Interviewer: The target is a HEAT repeat domain-containing protein from Planctomycetia: MHAEEKLALLLETVCDDCQEWRDVFGLKCLRLFDDVGPTAVRAVAELMASTAENAAKLHGSFLLAHSHQPEAARALTDILDVRQDDEVLEQIFEDSTDSPTMRTHAPFIARARDLSQRWSNSSLDDFLRSLGAAAG

The starting minibinder is: SNFSPLVKFLFGKMVEVVKKLPKGIDNDLGIELLDLIEMMVKDDPRIKEEIVKVLEQAIAESDDERFKKIMKNSIYIAKMF

Modelled complex:
Amino acid sequence: MHAEEKLALLLETVCDDCQEWRDVFGLKCLRLFDDVGPTAVRAVAELMASTAENAAKLHGSFLLAHSHQPEAARALTDILDVRQDDEVLEQIFEDSTDSPTMRTHAPFIARARDLSQRWSNSSLDDFLRSLGAAAG
Amino acid sequence: SNFSPLVKFLFGKMVEVVKKLPKGIDNDLGIELLDLIEMMVKDDPRIKEEIVKVLEQAIAESDDERFKKIMKNSIYIAKMF
Repeated sequence: MHAEEKLALLLETVCDDCQEWRDVFGLKCLRLFDDVGPTAVRAVAELMASTAENAAKLHGSFLLAHSHQPEAARALTDILDVRQDDEVLEQIFEDSTDSPTMRTHAPFIARARDLSQRWSNSSLDDFLRSLGAAAG
Repeated sequence: SNFSPLVKFLFGKMVEVVKKLPKGIDNDLGIELLDLIEMMVKDDPRIKEEIVKVLEQAIAESDDERFKKIMKNSIYIAKMF
């Protein structure tokens, strides 16, 4: 299957309204995401910066947070500079708490600490706490 | 190796089991079907088209939107690999 076809299938799946998307598609979709490479990172990041439905953004958060691609961690960090609904931000920090990559990505951590000074949220607090436990 | 008659039969039976499941308890078996499809396609990529045909036929024969969604998800998985 050509790279363009893989990307189209990936985006169709990310936008699918499947209940329990993470259980149904999650890791399988992540493997396709990493196989397509940086083009997939850019496409999902653009989706998350757009007016796309929040469900698709929640699925995109999973992919960016758990990808082994360095571009994905940077893209998720940049998304914190885009105004997002609280639901999307909560999901980003929940996914990042489960990601060793995001828990060690200094630019993301810096943005999370800065955000915590002006936004009170349990998912963000849990993420920051997970860093202290690893350090402690 | 090709999609053997036994493997085709068992795959068809699993699709029928998923079709008959009551709403609310079908998530785990639907996920197991997806894992089975991934394993089968990885073992022999040449069977992908036959799997998709079986799933498309199941969609065409059903009025059940829940079941059709599971079949559509299964087609996505078959195509991924």

Designer: Every structure and binding change here is a computational prediction, not a measurement.

Interviewer: The first mutant changes the binder's K to L at position 72, N to G at 73 and F to M at 81. Keep it or drop it?

Designer: Drop it; predicted binding suffers badly. Binder N73 rests against target V24 and F25, and binder F81 against target K28, but the mutant has no reliable placement. Glycine may loosen helix 4, though no substitution can be singled out.

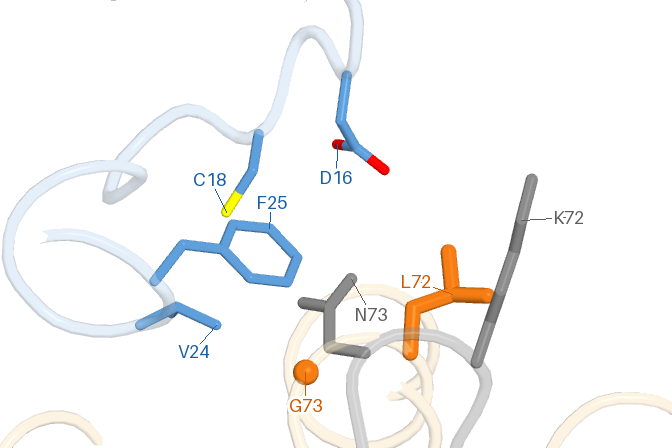
Binder N to G at 73 and K to L at 72 (old gray, new orange), with target D16, V24 and F25 (blue). In every panel, a dashed line is a polar contact in that particular model; the text goes by what most predictions agree on, which may be fewer bonds.

Interviewer: Should N to K at position 27, E to W at 38 and K to H at 69 go forward?

Designer: No; they seem to undermine predicted binding. Binder E38 forms salt bridges with target K28 and R31, as binder K69 does with target D16 and D17. The mutant's pose is uncertain, but it probably sacrifices those pairings.

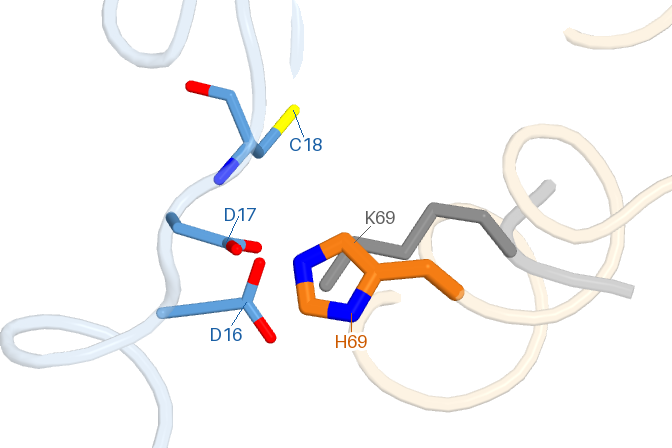
K to H at 69, overlaid on the earlier pose, with target D16, D17 and C18.

Interviewer: With I to Y at position 31, Y to R at 76 and M to Y at 80, is binding weaker than the baseline's?

Designer: Yes, it is predicted to be weaker, and no convincing complex emerges. Binder M80 fits among target T13, K28 and C29, where a rigid ring may be harder to accommodate than flexible methionine.

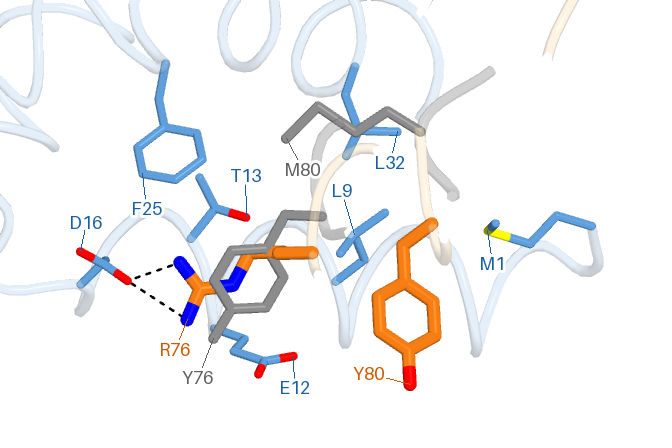
Y to R at 76 and M to Y at 80, with target L9, E12 and T13.

Interviewer: Would K to Q at position 42, Y to V at 76 and F to D at 81 gain or lose affinity?

Designer: Likely neither; computed affinity holds. Binder V76 keeps target F25 but loses L9 and E12, while binder D81 lets go of target K28. Removing the binder's positive K42 from beside target R31 may compensate. The starting design remains the baseline.

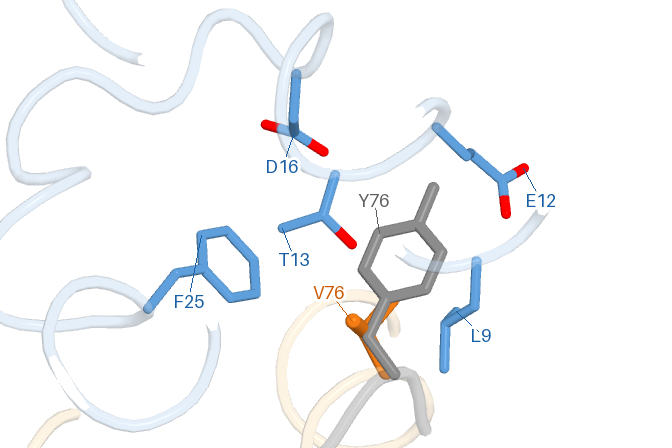
Y to V at 76, with target L9, E12 and F25.

Interviewer: How would you classify N to H at position 73, Y to P at 76 and K to L at 79?

Designer: Strongly affinity-reducing in the prediction, with no dependable pose. All three original residues touch the target from helix 4, which proline, lacking a backbone hydrogen-bond donor, could distort.

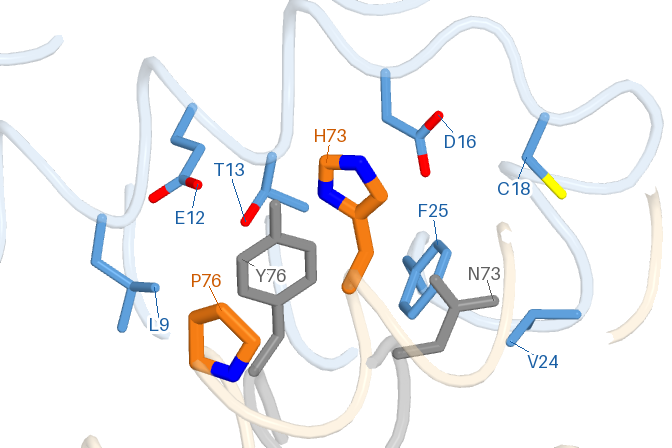
N to H at 73 and Y to P at 76, with target E12, V24 and F25.

Interviewer: L to D at position 29, D to E at 43 and Y to R at 76: stronger, weaker or unchanged?

Designer: Much stronger, as modelled, so this becomes the baseline. Binder Y76 hydrogen-bonds to target E12; arginine instead forms salt bridges with target E12 and D16, which plausibly suits this acidic patch. Binder N27 also switches its hydrogen bond from target E20 to D23. Positions 29 and 43 make no lasting contact but may contribute indirectly.

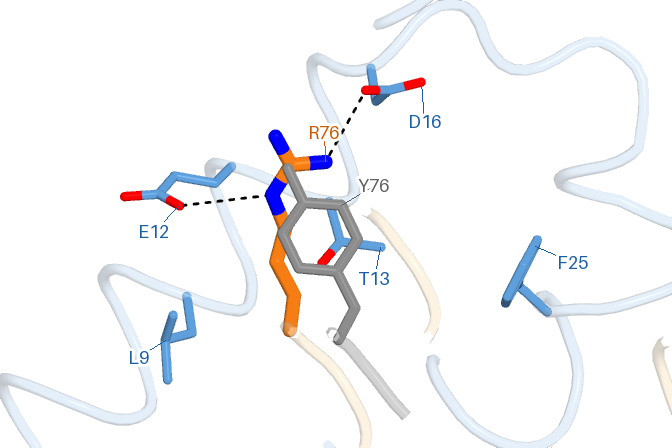
Y to R at 76, with target E12, T13 and D16.

Interviewer: Would you keep I to V at position 25, D to K at 35 and R to Q at 66?

Designer: No; predicted binding falls sharply, and the pose is unresolved. In the baseline, binder D35 pairs with target K28, while binder I25 and R66 meet target E20. Lysine probably turns attraction into repulsion, and glutamine cannot replace arginine's salt bridge.

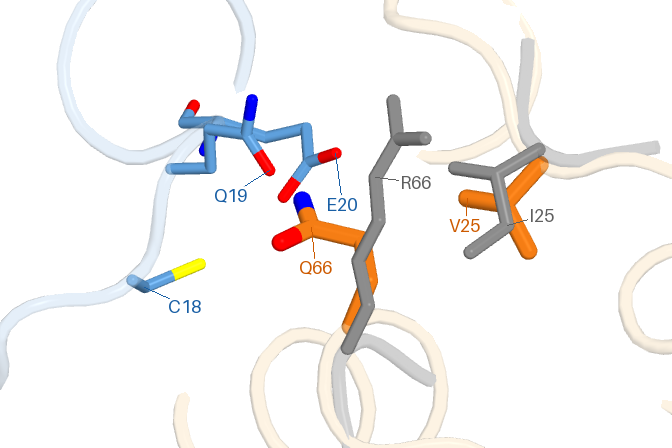
R to Q at 66 and I to V at 25, overlaid on the earlier pose, with target Q19 and E20.

Interviewer: Should R to E at position 66, I to V at 77 and F to Y at 81 enter affinity maturation?

Designer: No; they greatly undermine modelled binding, leaving no trustworthy pose. Glutamate could repel target E20. Binder I77 and F81 both touch target L32, a nonpolar contact that smaller or more polar replacements might weaken.

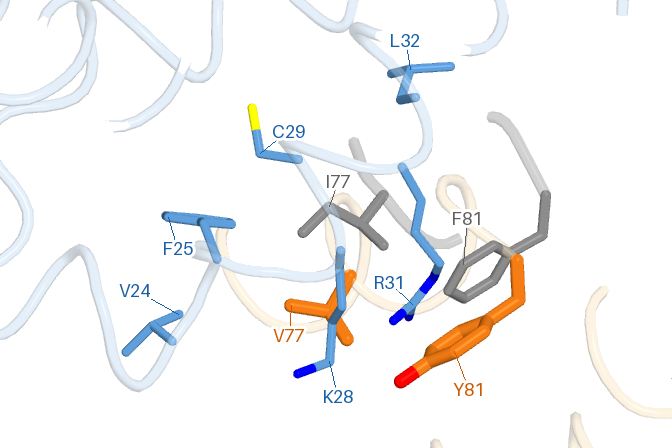
I to V at 77 and F to Y at 81, with target F25, K28 and L32.

Interviewer: Does the mutant with N to D at position 27, D to L at 29 and R to Y at 76 bind less well?

Designer: Yes, far less well, by prediction. Binder Y76 touches target D16 and F25 without arginine's salt bridges. Binder D27 loses asparagine's hydrogen bond to target D23, perhaps because the two acids repel.

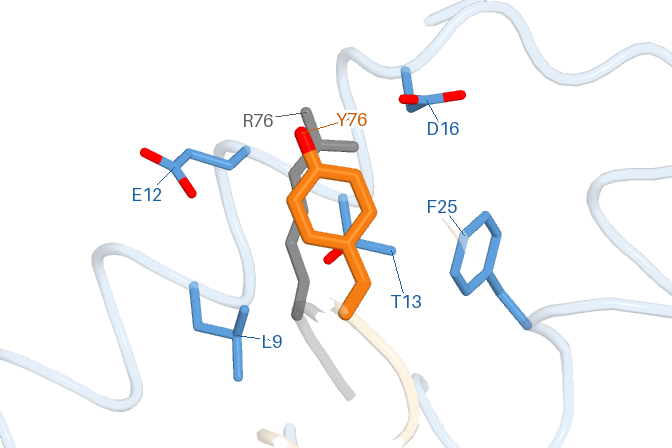
R to Y at 76, with target E12, D16 and F25.

Interviewer: Is affinity likely to rise or fall with E to D at position 38, R to H at 66 and F to Y at 81?

Designer: It is expected to fall steeply. The placement is unclear, but shorter aspartate may struggle to reach target K28 and R31, and mostly neutral histidine is a poorer partner for target E20.

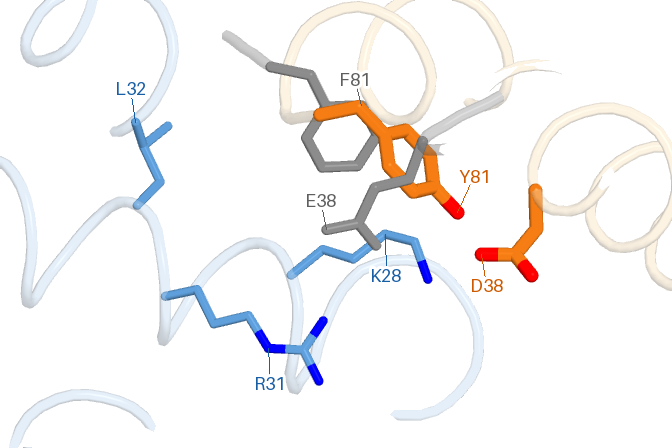
F to Y at 81 and E to D at 38, with target K28, R31 and L32.

Interviewer: Classify R to Y at position 66, K to L at 69 and I to W at 70.

Designer: Heavily affinity-reducing, as computed. Binder W70 keeps target E20 and F25 and adds C18 and V24, but the salt bridges to target E20 and D17 disappear. Extra packing apparently cannot replace charge pairing along this acidic loop.

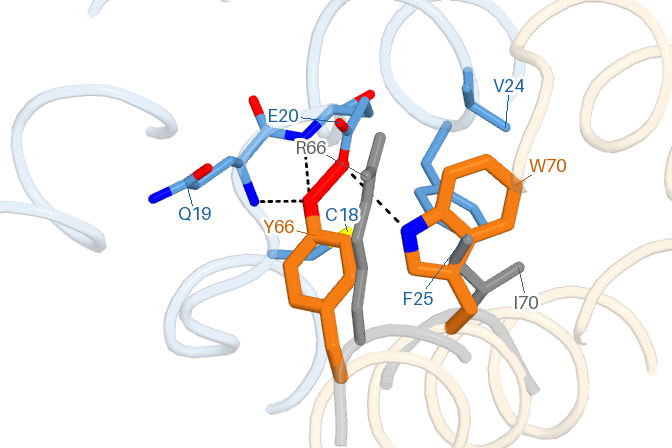
I to W at 70 and R to Y at 66, with target C18, E20 and F25.

Interviewer: Sort K to E at position 19, P to R at 22 and R to Y at 76: stronger, weaker or unchanged?

Designer: Predicted stronger, and this is the new baseline. Binder Y76 lies against target E12 and T13 without arginine's salt bridges, but binder K72 now pairs with target D16, and binder N73 hydrogen-bonds to target T13. Positions 19 and 22 have no stable target contact, so their role is unexplained.

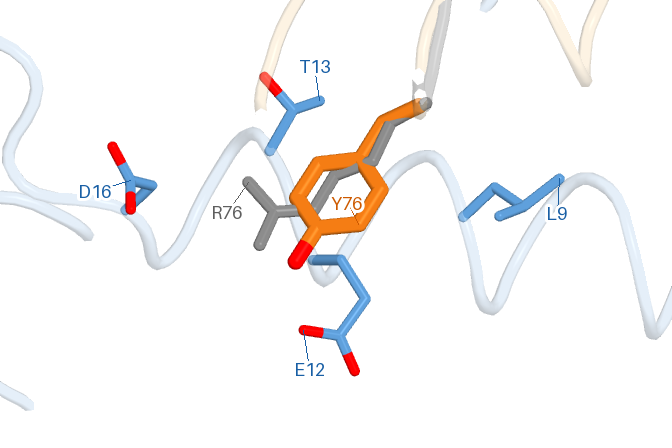
R to Y at 76, with target E12, T13 and D16.

Interviewer: Keep or drop G to F at position 30, Y to F at 76 and K to A at 79?

Designer: Drop them; modelled binding suffers greatly. Binder F76 retains tyrosine's contacts, but A79 only grazes target L9, where lysine packs. Binder F30 gains packing around target V24, yet its bulk may displace neighbours: binder N27 loses its hydrogen bond to target D23.

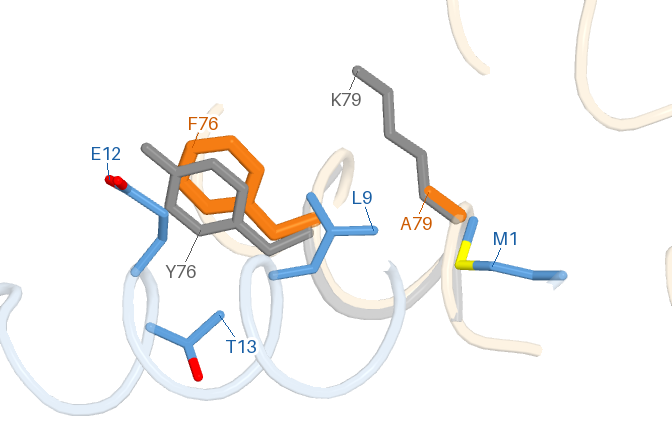
Y to F at 76 and K to A at 79, with target L9, E12 and T13.

Interviewer: Should K to E at position 69, I to W at 70 and I to V at 77 advance?

Designer: No; they seem to weaken predicted binding severely, with no settled pose. Binder K69 pairs with target D17, which glutamate would probably repel. Resizing the isoleucines could also disturb packing against target F25 and L32.

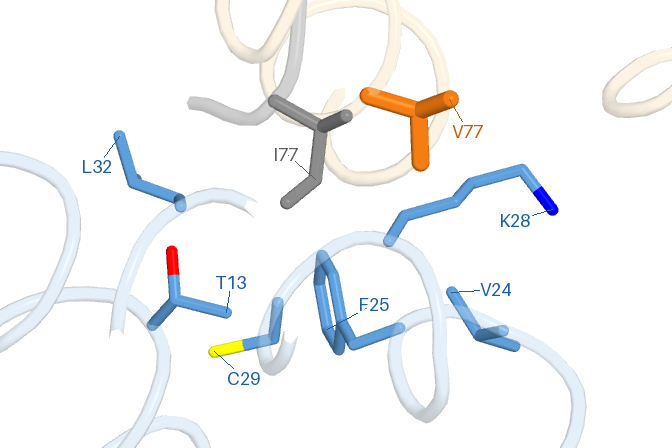
I to V at 77, with target F25, C29 and L32.

Interviewer: Is binding poorer with K to E at position 69, K to R at 79 and F to L at 81?

Designer: Yes, it is computed to be far poorer. The charge reversal facing target D17 is again a suspect, but without a credible pose, changed packing against target L9, K28 and L32 cannot be excluded.

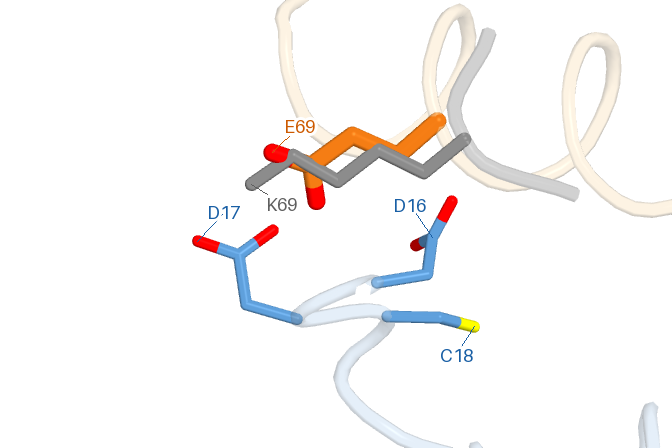
K to E at 69, with target D16, D17 and C18.

Interviewer: Would G to Y at position 30, S to V at 74 and Y to N at 76 gain or lose affinity?

Designer: A loss is predicted. Binder Y30 and V74 gain packing against target V24 and F25, respectively, but binder N76 trades target E12 and T13 for L9. Binder N27 again loses its hydrogen bond, suggesting crowding from position 30.

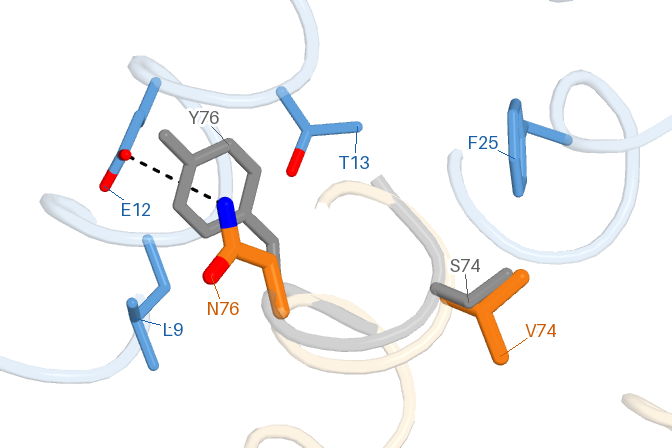
Y to N at 76 and S to V at 74, with target L9, E12 and F25.

Interviewer: Are Y to I at position 76, I to M at 77 and F to D at 81 enhancing, reducing or neutral?

Designer: They markedly reduce predicted affinity and give no clear binding arrangement. Binder I77 and F81 cover target L32, which aspartate would suit poorly. However, an earlier neutral mutant also carries D81, so context probably matters.

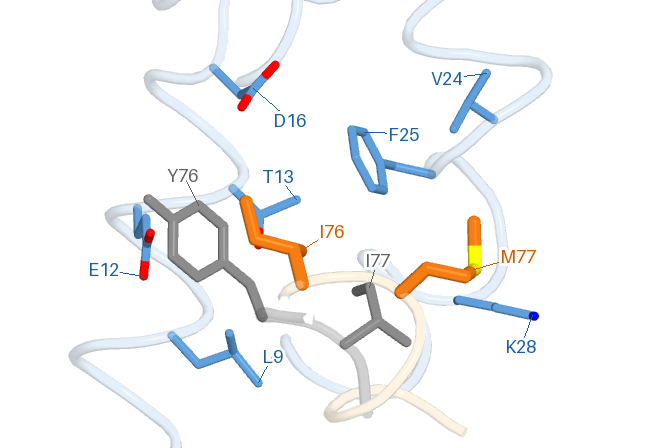
Y to I at 76 and I to M at 77, with target E12, T13 and F25.

Interviewer: Which design is best overall?

Designer: The one carrying K to E at position 19, P to R at 22, L to D at 29 and D to E at 43: SNFSPLVKFLFGKMVEVVEKLRKGIDNDDGIELLDLIEMMVKEDPRIKEEIVKVLEQAIAESDDERFKKIMKNSIYIAKMF

Its modelled interface is confident, and its predicted binding far exceeds the starting design's. None of these substitutions steadily touches the target, so their benefit is presumably indirect.

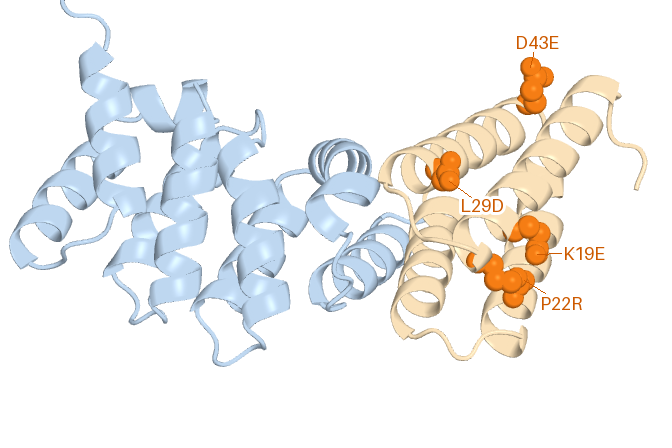
The final complex, with the target pale blue, the binder pale orange and changed side chains as orange spheres.

Interviewer: What does this target want from a binder?

Designer: The predictions favor complementary charges around a nonpolar centre. On helix 2, acidic binder D35 and E38 meet target K28, with E38 also reaching target R31. On helix 4, basic binder R66, K69 and K72 meet target E20, D17 and D16. Hydrophobic binder L34, I70, I77, M80 and F81 cover target L9, V24, F25 and L32, while binder N27 and N73 supply hydrogen bonds. Binder position 76 accepts tyrosine or arginine, depending on context.

They disfavor reversing or removing those charges, large rings at binder position 30, and glycine or proline within helix 4. Because the substitutions come in groups, each preference remains an inference.